The target is small, acid-soluble spore protein I from Paenibacillaceae.

Target sequence: MNTIDLRQAIITRVKDKSNEELTDIIQDSIGSDERALPGLGVLFEMIWQDSSASDQSRMVNSLHQHLHTDSGAPESGLGHS

Starting antibody Fv, with each chain numbered sequentially (H: marks heavy, L: marks light, and target residues have no prefix): VH: QVQLQESGPGLVAPSQSLSITCTVSGFPLTTSTVNWVRQPPGKGLEWLGMIYGSGSTDYNSALKSRLSISKDNSKSQVFLKMNSLHTDDTARYYCAREGIYTGMYWGQGTTVTVSS VL: DIVLTQSPASLSASVGETVTITCRASGNVYNTLAWYQQKQGKSPQLLVYYASKLEDGVPSRFSGSGSGTQYSLKINSLQPDDFGSYYCQHLGSSYTTFGGGTKLEIK

The two are predicted to dock like this:
């Protein structure tokens, strides 16, 4: 399956989901089977494309913060939810 | 590993209600979708409905008026209730865990016979 | 909702042969299609997901293909353990549907 087909497949699977259900899908993907990673990437791509520049900056800052900790939670105790 | 096991009444009279319990392990019921599917003897698979991690449900539109799916996260159990049974409801009933990025993983199923 | 038409409904073949089972969707399912094997008296077992991805532990002689409305399951070099029923499935956003099944019998 090429990259375009995966985007369309994920959209087909999630298009009628509520915000709570979308949250569950993302949470179920975290730390799960590596087969979830391409689909999670598609979800992130959609979020990114529909986000403002300031929200995009916040997401990048969160990623940068994560990459400078041992566990994926901020060591300083500051959370980004 | 993902495991699902159905437990039901075996024999039920027409016009009564069916209750089946699906006990799950190896995945988080709080964030996972569980489906119910039945298979009449010698026939194909018929989707009944599903319950999301949130507790929201979707049902087969042809059966929706008779179906109720619920769960108890603390007991790792999903429940199927079907009202107003007919002999045509005789089938093997399965619960199955759905992965958004894969397919479904099935329990062994439980046979329900609707007969007077 | 999407309707799946599976063909053939039954098929006889010999060990060592190659068979192809088809699944036609009433509309584009964008590869949200899975294949299951069901042996007599057992629950369905996942073979293929997202049209062409092989489930872990499934022999490589099984393969899925297709796109749009036309999908196929191919079984190369049939083994005695491969006889049983096969189902395609579309996994939608708020529902799922199954094909009518294909019974694969030893000739």
């Amino acid at each position: 399956m090429n990259t375009i087909d995966l985007r369309q497949a994920i959209i087909t699977r999630v298009k009628d989901k509520s915000n709570e259900e979308l949250t569950d899908i993302i949470q179920d993907s975290i730390g799960s089977d590596e087969r979830a990673l391409p689909g999670l990437g598609v979800l992130f791509e959609m979020i990114w494309q529909d986000s403002s520049a300031s929200d995009q900056s916040r997401m990048v800052n969160s990623l940068h913060q994560h990459l400078h900790t041992d566990s994926g939670a901020p060591e300083s105790g500051l959370g980004h939810s | 590993q993902v495991q699902l096991q159905e437990s039901g009444p075996g024999l039920v009279a027409p016009s009564q209600s069916l209750s089946i319990t699906c006990t799950v392990s190896g995945f988080p019921l709080t964030t996972s979708t569980v489906n119910w599917v039945r298979q009449p003897p010698g026939k194909g698979l018929e989707w009944l409905g599903m319950i999301y991690g949130s507790g929201s449900t979707d049902y087969n539109s042809a059966l929706k008026s008779r179906l109720s799916i619920s769960k108890d996260n603390s007991k790792s159990q999903v429940f199927l209730k079907m009202n107003s049974l007919h002999t045509d409801d005789t089938a093997r009933y399965y619960c199955a865990r759905e992965g958004i990025y894969t397919g479904m993983y099935w329990g062994q199923g439980t046979t329900v016979t609707v007969s007077s | 909702d999407i309707v799946l038409t599976q063909s053939p409904a039954s098929l006889s073949a010999s060990v060592g042969e190659t068979v192809t089972i088809t699944c036609r969707a009433s509309g584009n399912v964008y590869n949200t299609l899975a294949w299951y094997q069901q042996k007599q008296g057992k629950s369905p077992q996942l073979l293929v997901y997202y049209a062409s991805k092989l489930e872990d532990g499934v022999p490589s002689r099984f393969s899925g293909s297709g796109s749009g409305t036309q999908y196929s399951l191919k079984i190369n070099s049939l083994q005695p353990d491969d006889f049983g029923s096969y189902y395609c499935q579309h996994l939608g956003s708020s529902y799922t549907t199954f094909g009518g099944g294909t019974k694969l019998e030893i000739k």

All structures and binding effects described here are computed predictions, not measurements.

What does L:Y49I do to the starting design? This framework tyrosine only grazes R35.

Prediction: The candidate is predicted to bind worse, and no reliable pose emerges. So faint a contact hardly explains that, though the ring may help support the neighboring loops.

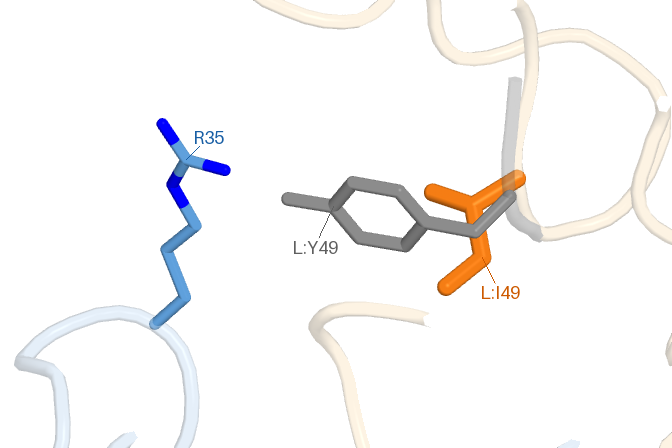
L:Y49I near R35, with the old side chain in gray, the new one in orange and target residues in blue. The close-ups each come from a single predicted structure, whose polar contacts are dashed; the discussion ignores those that don't recur across predictions.

What happens with H:L29R, H:Y101F and L:S52E together? H:L29 has no lasting target contact, and L:S52 brushes M1. H:Y101, in CDR-H3, packs against I10, S29, A36 and G39 and hydrogen-bonds to S29.

Prediction: The set is expected to help, and it becomes the parent, the design on which further mutations are made. H:F101 gives up S29 and adds I25 and L43, L:E52 rests against M1, and H:R29 skims Q27 and D28. Nearby, H:R97 loses its salt bridge to D28. Phenylalanine plausibly suits this largely nonpolar pocket between helices, but no single mutation can take the credit.

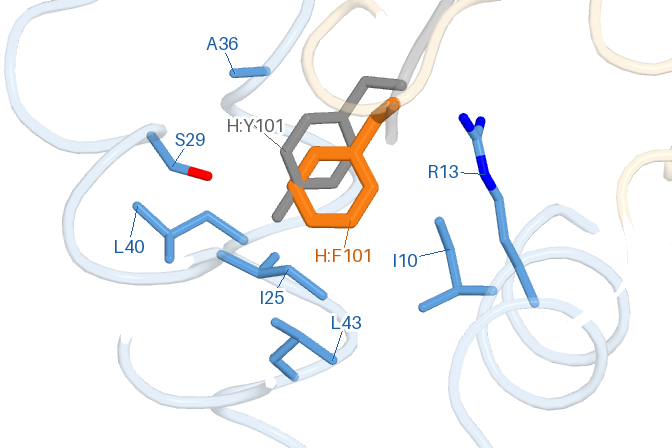
H:Y101F among I10, I25, S29, A36, L40 and L43.

How does L:S93Y fare? This CDR-L3 serine lies against R13, V14 and D16, hydrogen-bonding to D16 and, through its own backbone, to K17.

Prediction: Tyrosine is predicted to be harmful. It makes only glancing contact with T12, R13, D16 and K17, and the hydrogen bonds disappear. The ring is probably too bulky to sit close to this target loop.

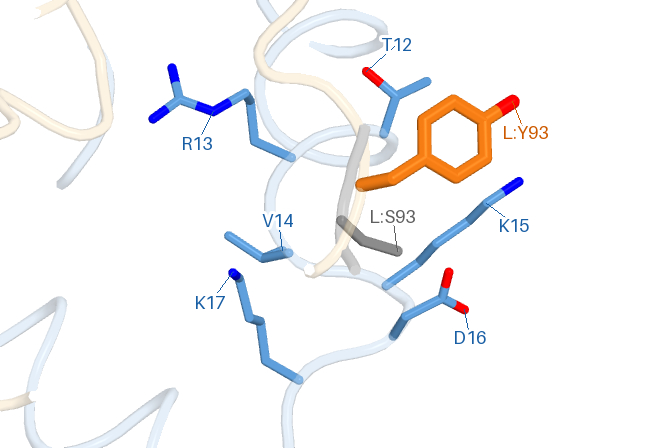
L:S93Y beside the stretch from T12 to K17.

What about H:R29S with H:E98S? H:R29 lightly touches Q27 and D28, while H:E98 in CDR-H3 forms a salt bridge with R13.

Prediction: This candidate is expected to be a much weaker binder, with no dependable pose. Removing the charge partner of R13 is the likelier cause, although the mutations are not tested separately.

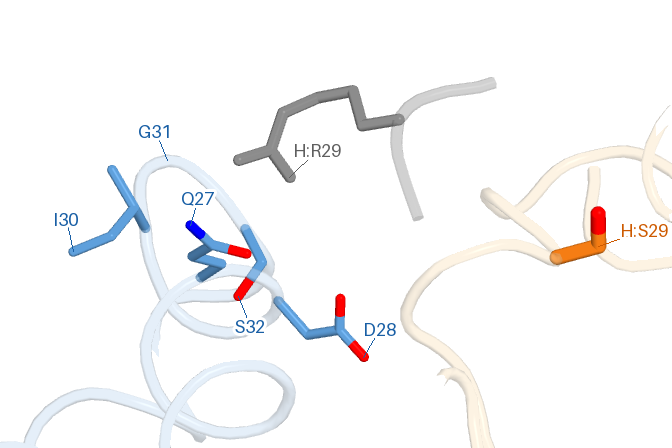
H:R29S near Q27 and D28, with the variant laid onto the parent's pose.

What does H:F101V do? The parent's phenylalanine nestles among I10, I25, A36, G39 and L43.

Prediction: The mutation is predicted to be very damaging, and the antibody cannot be placed with confidence. Valine is nonpolar too, but probably too short to span the pocket.

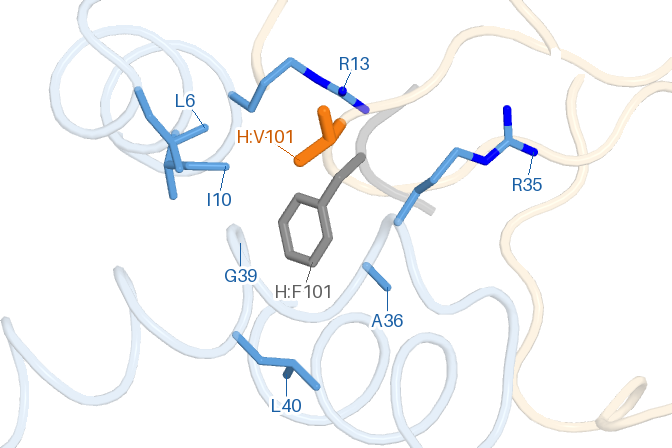
H:F101V with I10, R13, A36, G39 and L40.

How do H:R29N, H:F101D and L:S93Q act together? The original side chains graze Q27 and D28, fill the pocket and hydrogen-bond to D16, respectively.

Prediction: The candidate is predicted to bind far worse, leaving its pose uncertain. Burying an aspartate among nonpolar residues should be costly, and glutamine may fit poorly where serine sat, but their effects cannot be separated.

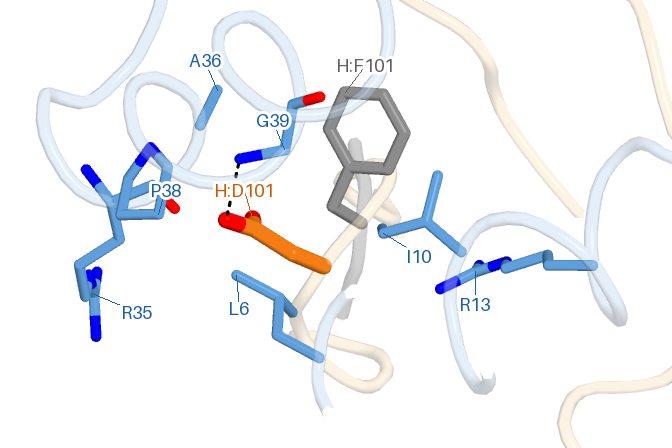
H:F101D with I10, R13, R35, A36 and G39.

What comes of H:S32K, H:Y52H and H:F101K? H:S32 just reaches D28, H:Y52 in CDR-H2 leans on E21, and H:F101 occupies the pocket.

Prediction: The combination is expected to hurt badly, and it yields no trustworthy complex. Lysine has length, but it brings a charge to the pocket and lacks a flat ring. The other mutations may contribute as well.

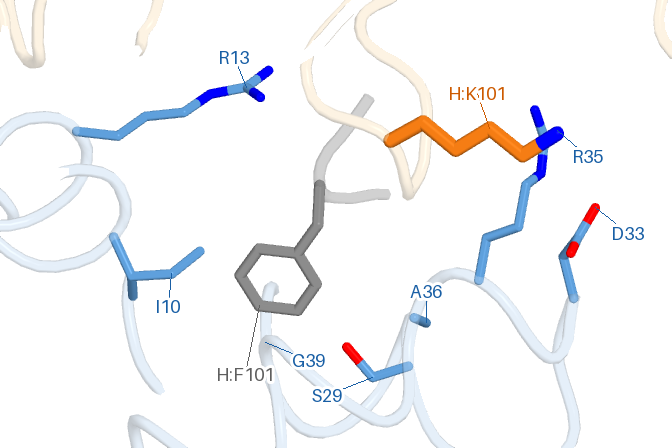
H:F101K near I10, S29, A36 and G39, with the variant laid onto the parent's pose.

What if H:E98D accompanies the reversions H:R29L and L:E52S? In the parent, H:E98 pairs with R13, H:R29 skims Q27 and D28, and L:E52 packs against M1.

Prediction: The result is expected to be a weaker binder. H:D98 keeps the salt bridge, but neither reverted residue holds a steady contact, and the hydrogen bonds around R13 rearrange. Either the shorter acid or the reversions could be responsible.

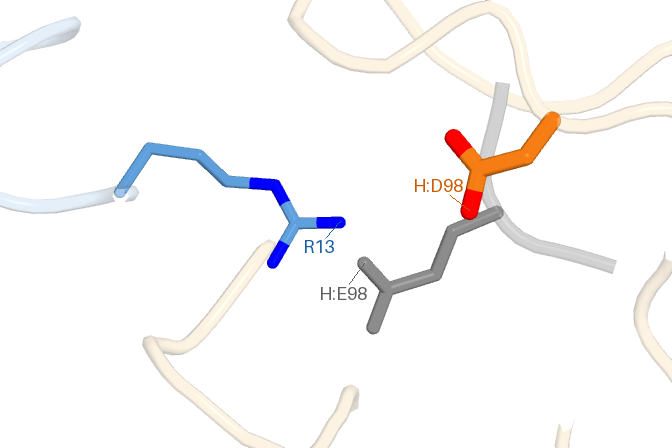
H:E98D beside R13.

How does the pair H:Y105Q and L:Y49F fare? Both tyrosines, one in CDR-H3 and one in the framework, sit at the edge of R35.

Prediction: The pair is predicted to be damaging. L:F49 still brushes R35, while H:Q105 loses touch with the target. H:R97 regains its salt bridge to D28, but H:I100 slips off D28 and S29. These shifts suggest that the tyrosines help position CDR-H3.

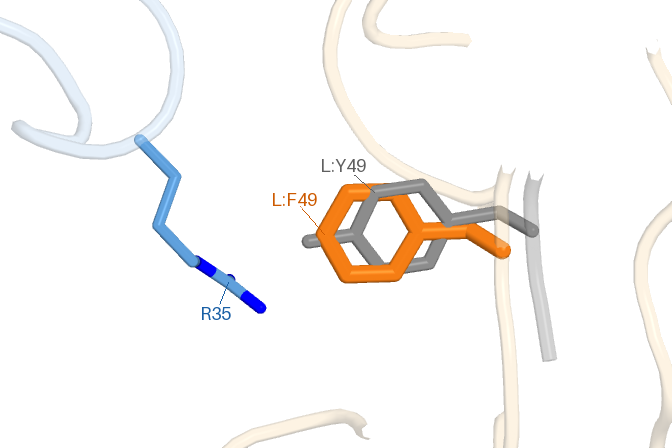
L:Y49F next to R35.

What is the effect of H:F101T? Here again, the starting point is the ring packed between I10, I25, A36, G39 and L43.

Prediction: Threonine is predicted to be very harmful, with no convincing pose. Like valine, it is short and branched, and it adds a polar group. The replacements tried for H:F101 all point toward a need for a large aromatic side chain.

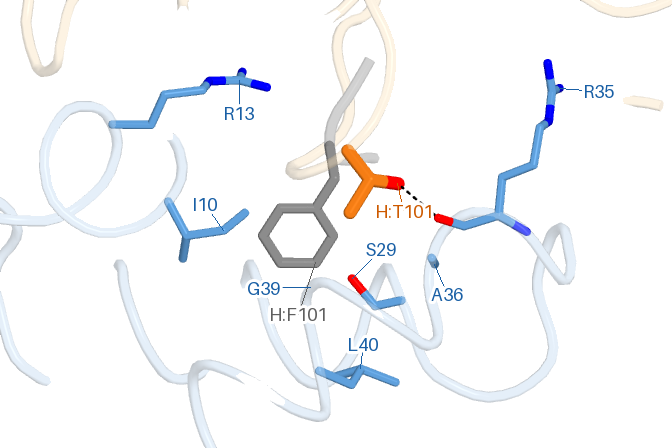
H:F101T with I10, S29, A36, G39 and L40.

What do H:S54R, L:N31I and L:L91W do together? H:S54 in CDR-H2 touches E20, L:N31 in CDR-L1 grazes A9, and L:L91 in CDR-L3 lies against R13.

Prediction: This candidate is predicted to bind worse. That is despite H:R54 forming a salt bridge with D24 and a hydrogen bond with Q27, and L:I31 packing against M1 and D5. L:W91 stays on R13, but L:Y50 loses its hold on that arginine and H:T102 loses its backbone hydrogen bond to it. Crowding around R13 may outweigh the gains.

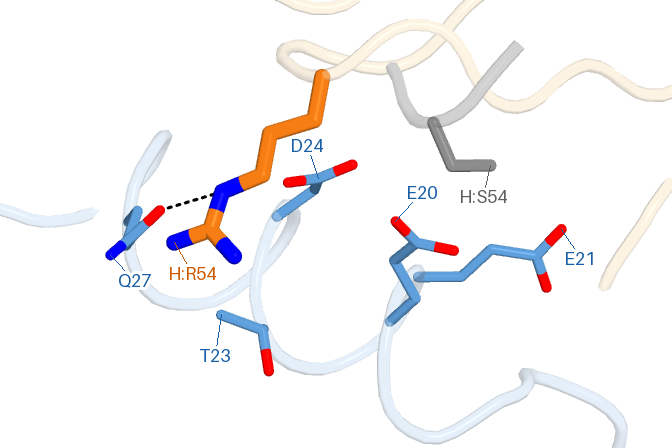
H:S54R with E20, E21, D24 and Q27.

How does H:Y52K fare? The parent's tyrosine rests on the acidic E21.

Prediction: Lysine is expected to hurt. It packs against E21 without forming a salt bridge, and L:S93 loses contacts with R13, V14 and D16. A flexible side chain may brace this edge less well than a ring, especially with the positive K17 nearby.

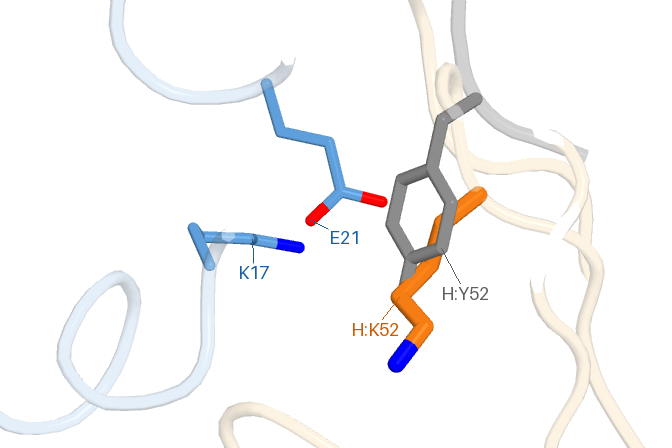
H:Y52K beside K17 and E21.

What follows from H:T30M, H:I100E and L:L91V? H:T30 has no stable contact, H:I100 in CDR-H3 packs against D28 and S29, and L:L91 touches R13.

Prediction: The set is predicted to be harmful. H:M30 finds no partner and L:V91 stays on R13, while H:E100 puts a negative charge beside D28. The salt bridge from H:E98 to R13 also disappears. Charge repulsion and looser contact with R13 are both plausible causes.

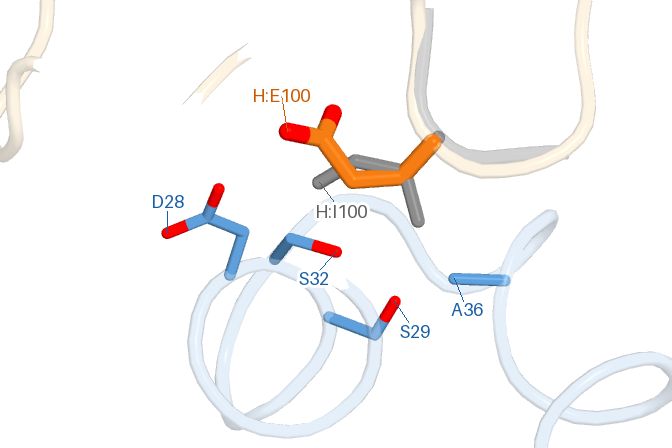
H:I100E with D28, S29, S32 and A36.

What does L:S94R do? This CDR-L3 serine makes only slight contact with D16.

Prediction: The mutation is predicted to be advantageous, and the candidate becomes the new parent. L:R94 packs against D16, hydrogen-bonds to its backbone and forms a salt bridge with E21. Its neighbor L:S93 trades some packing for a hydrogen bond to the R13 backbone. Arginine seems to have both the reach and the charge for this acidic patch.

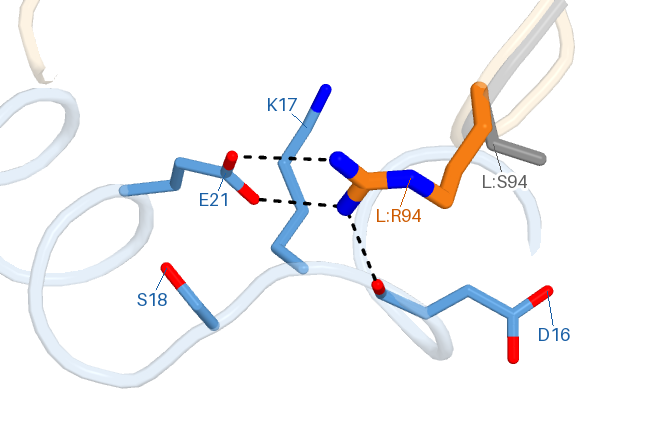
L:S94R with D16, K17, S18 and E21.

How do H:T30R and H:G53S fare together? H:T30 in CDR-H1 makes no lasting contact, and H:G53 in CDR-H2 barely reaches D24.

Prediction: The candidate is predicted to bind better and is carried forward. H:R30 forms salt bridges with D24 and D28 and a hydrogen bond with Q27. H:S53 hydrogen-bonds to D28 as H:T31 lets go of it, and H:Y52 and H:S54 gain hydrogen bonds to K17 and D24, respectively. A positive charge and a small donor both appear to complement this acidic helix face, though neither is tested alone.

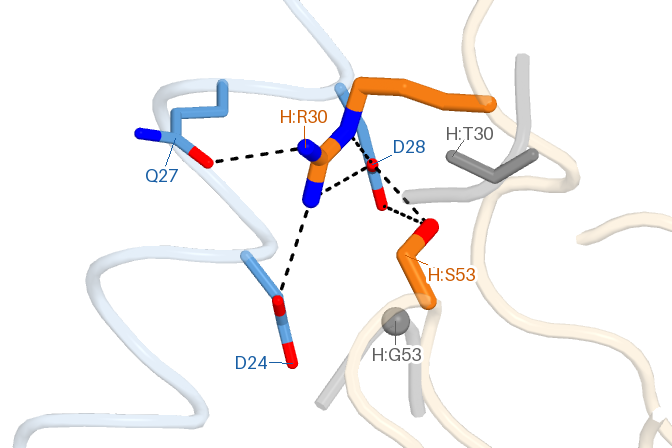
H:T30R and H:G53S with D24, Q27 and D28, with the old binder laid onto the new pose.

That candidate is the best overall and is predicted to bind far better than the starting design. It carries H:L29R, H:T30R, H:G53S, H:Y101F, L:S52E and L:S94R.

Final sequence: VH: QVQLQESGPGLVAPSQSLSITCTVSGFPRRTSTVNWVRQPPGKGLEWLGMIYSSGSTDYNSALKSRLSISKDNSKSQVFLKMNSLHTDDTARYYCAREGIFTGMYWGQGTTVTVSS VL: DIVLTQSPASLSASVGETVTITCRASGNVYNTLAWYQQKQGKSPQLLVYYAEKLEDGVPSRFSGSGSGTQYSLKINSLQPDDFGSYYCQHLGSRYTTFGGGTKLEIK

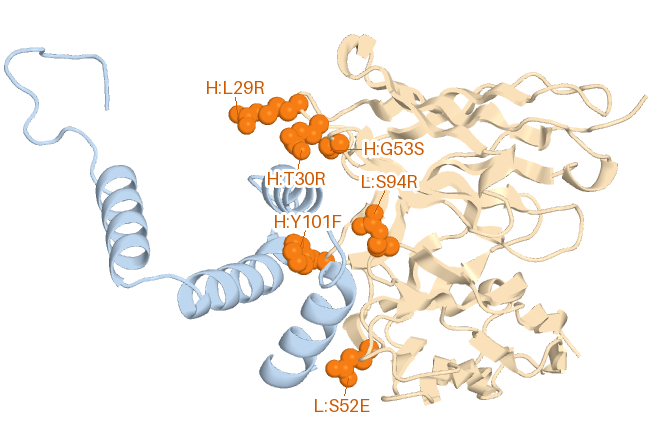
The whole final complex, with the target in pale blue, the binder in pale orange and side chains that differ from the start as orange spheres.

So what does this target want? The predictions favor a large, nonpolar aromatic at H:101, where the final phenylalanine sits among I10, I25, A36, G39 and L40. They favor keeping R13 paired with the glutamate at H:98 and flanked by L:Y50 and L:L91. Along the acidic face, the preferred design has arginine at L:94 for E21 and at H:30 for D24 and D28, supported by small hydrogen-bonding serines at H:53 and H:54. Serine at L:93 suits the loop around D16, and tyrosines are best kept at H:52 and, near R35, at L:49 and H:105.

The predictions argue against short or charged residues in the pocket, bulk at L:93, an acid beside D28 and changes that loosen the contacts around R13. An added positive charge looks most useful when it reaches an acid while leaving the rest of the interface largely intact.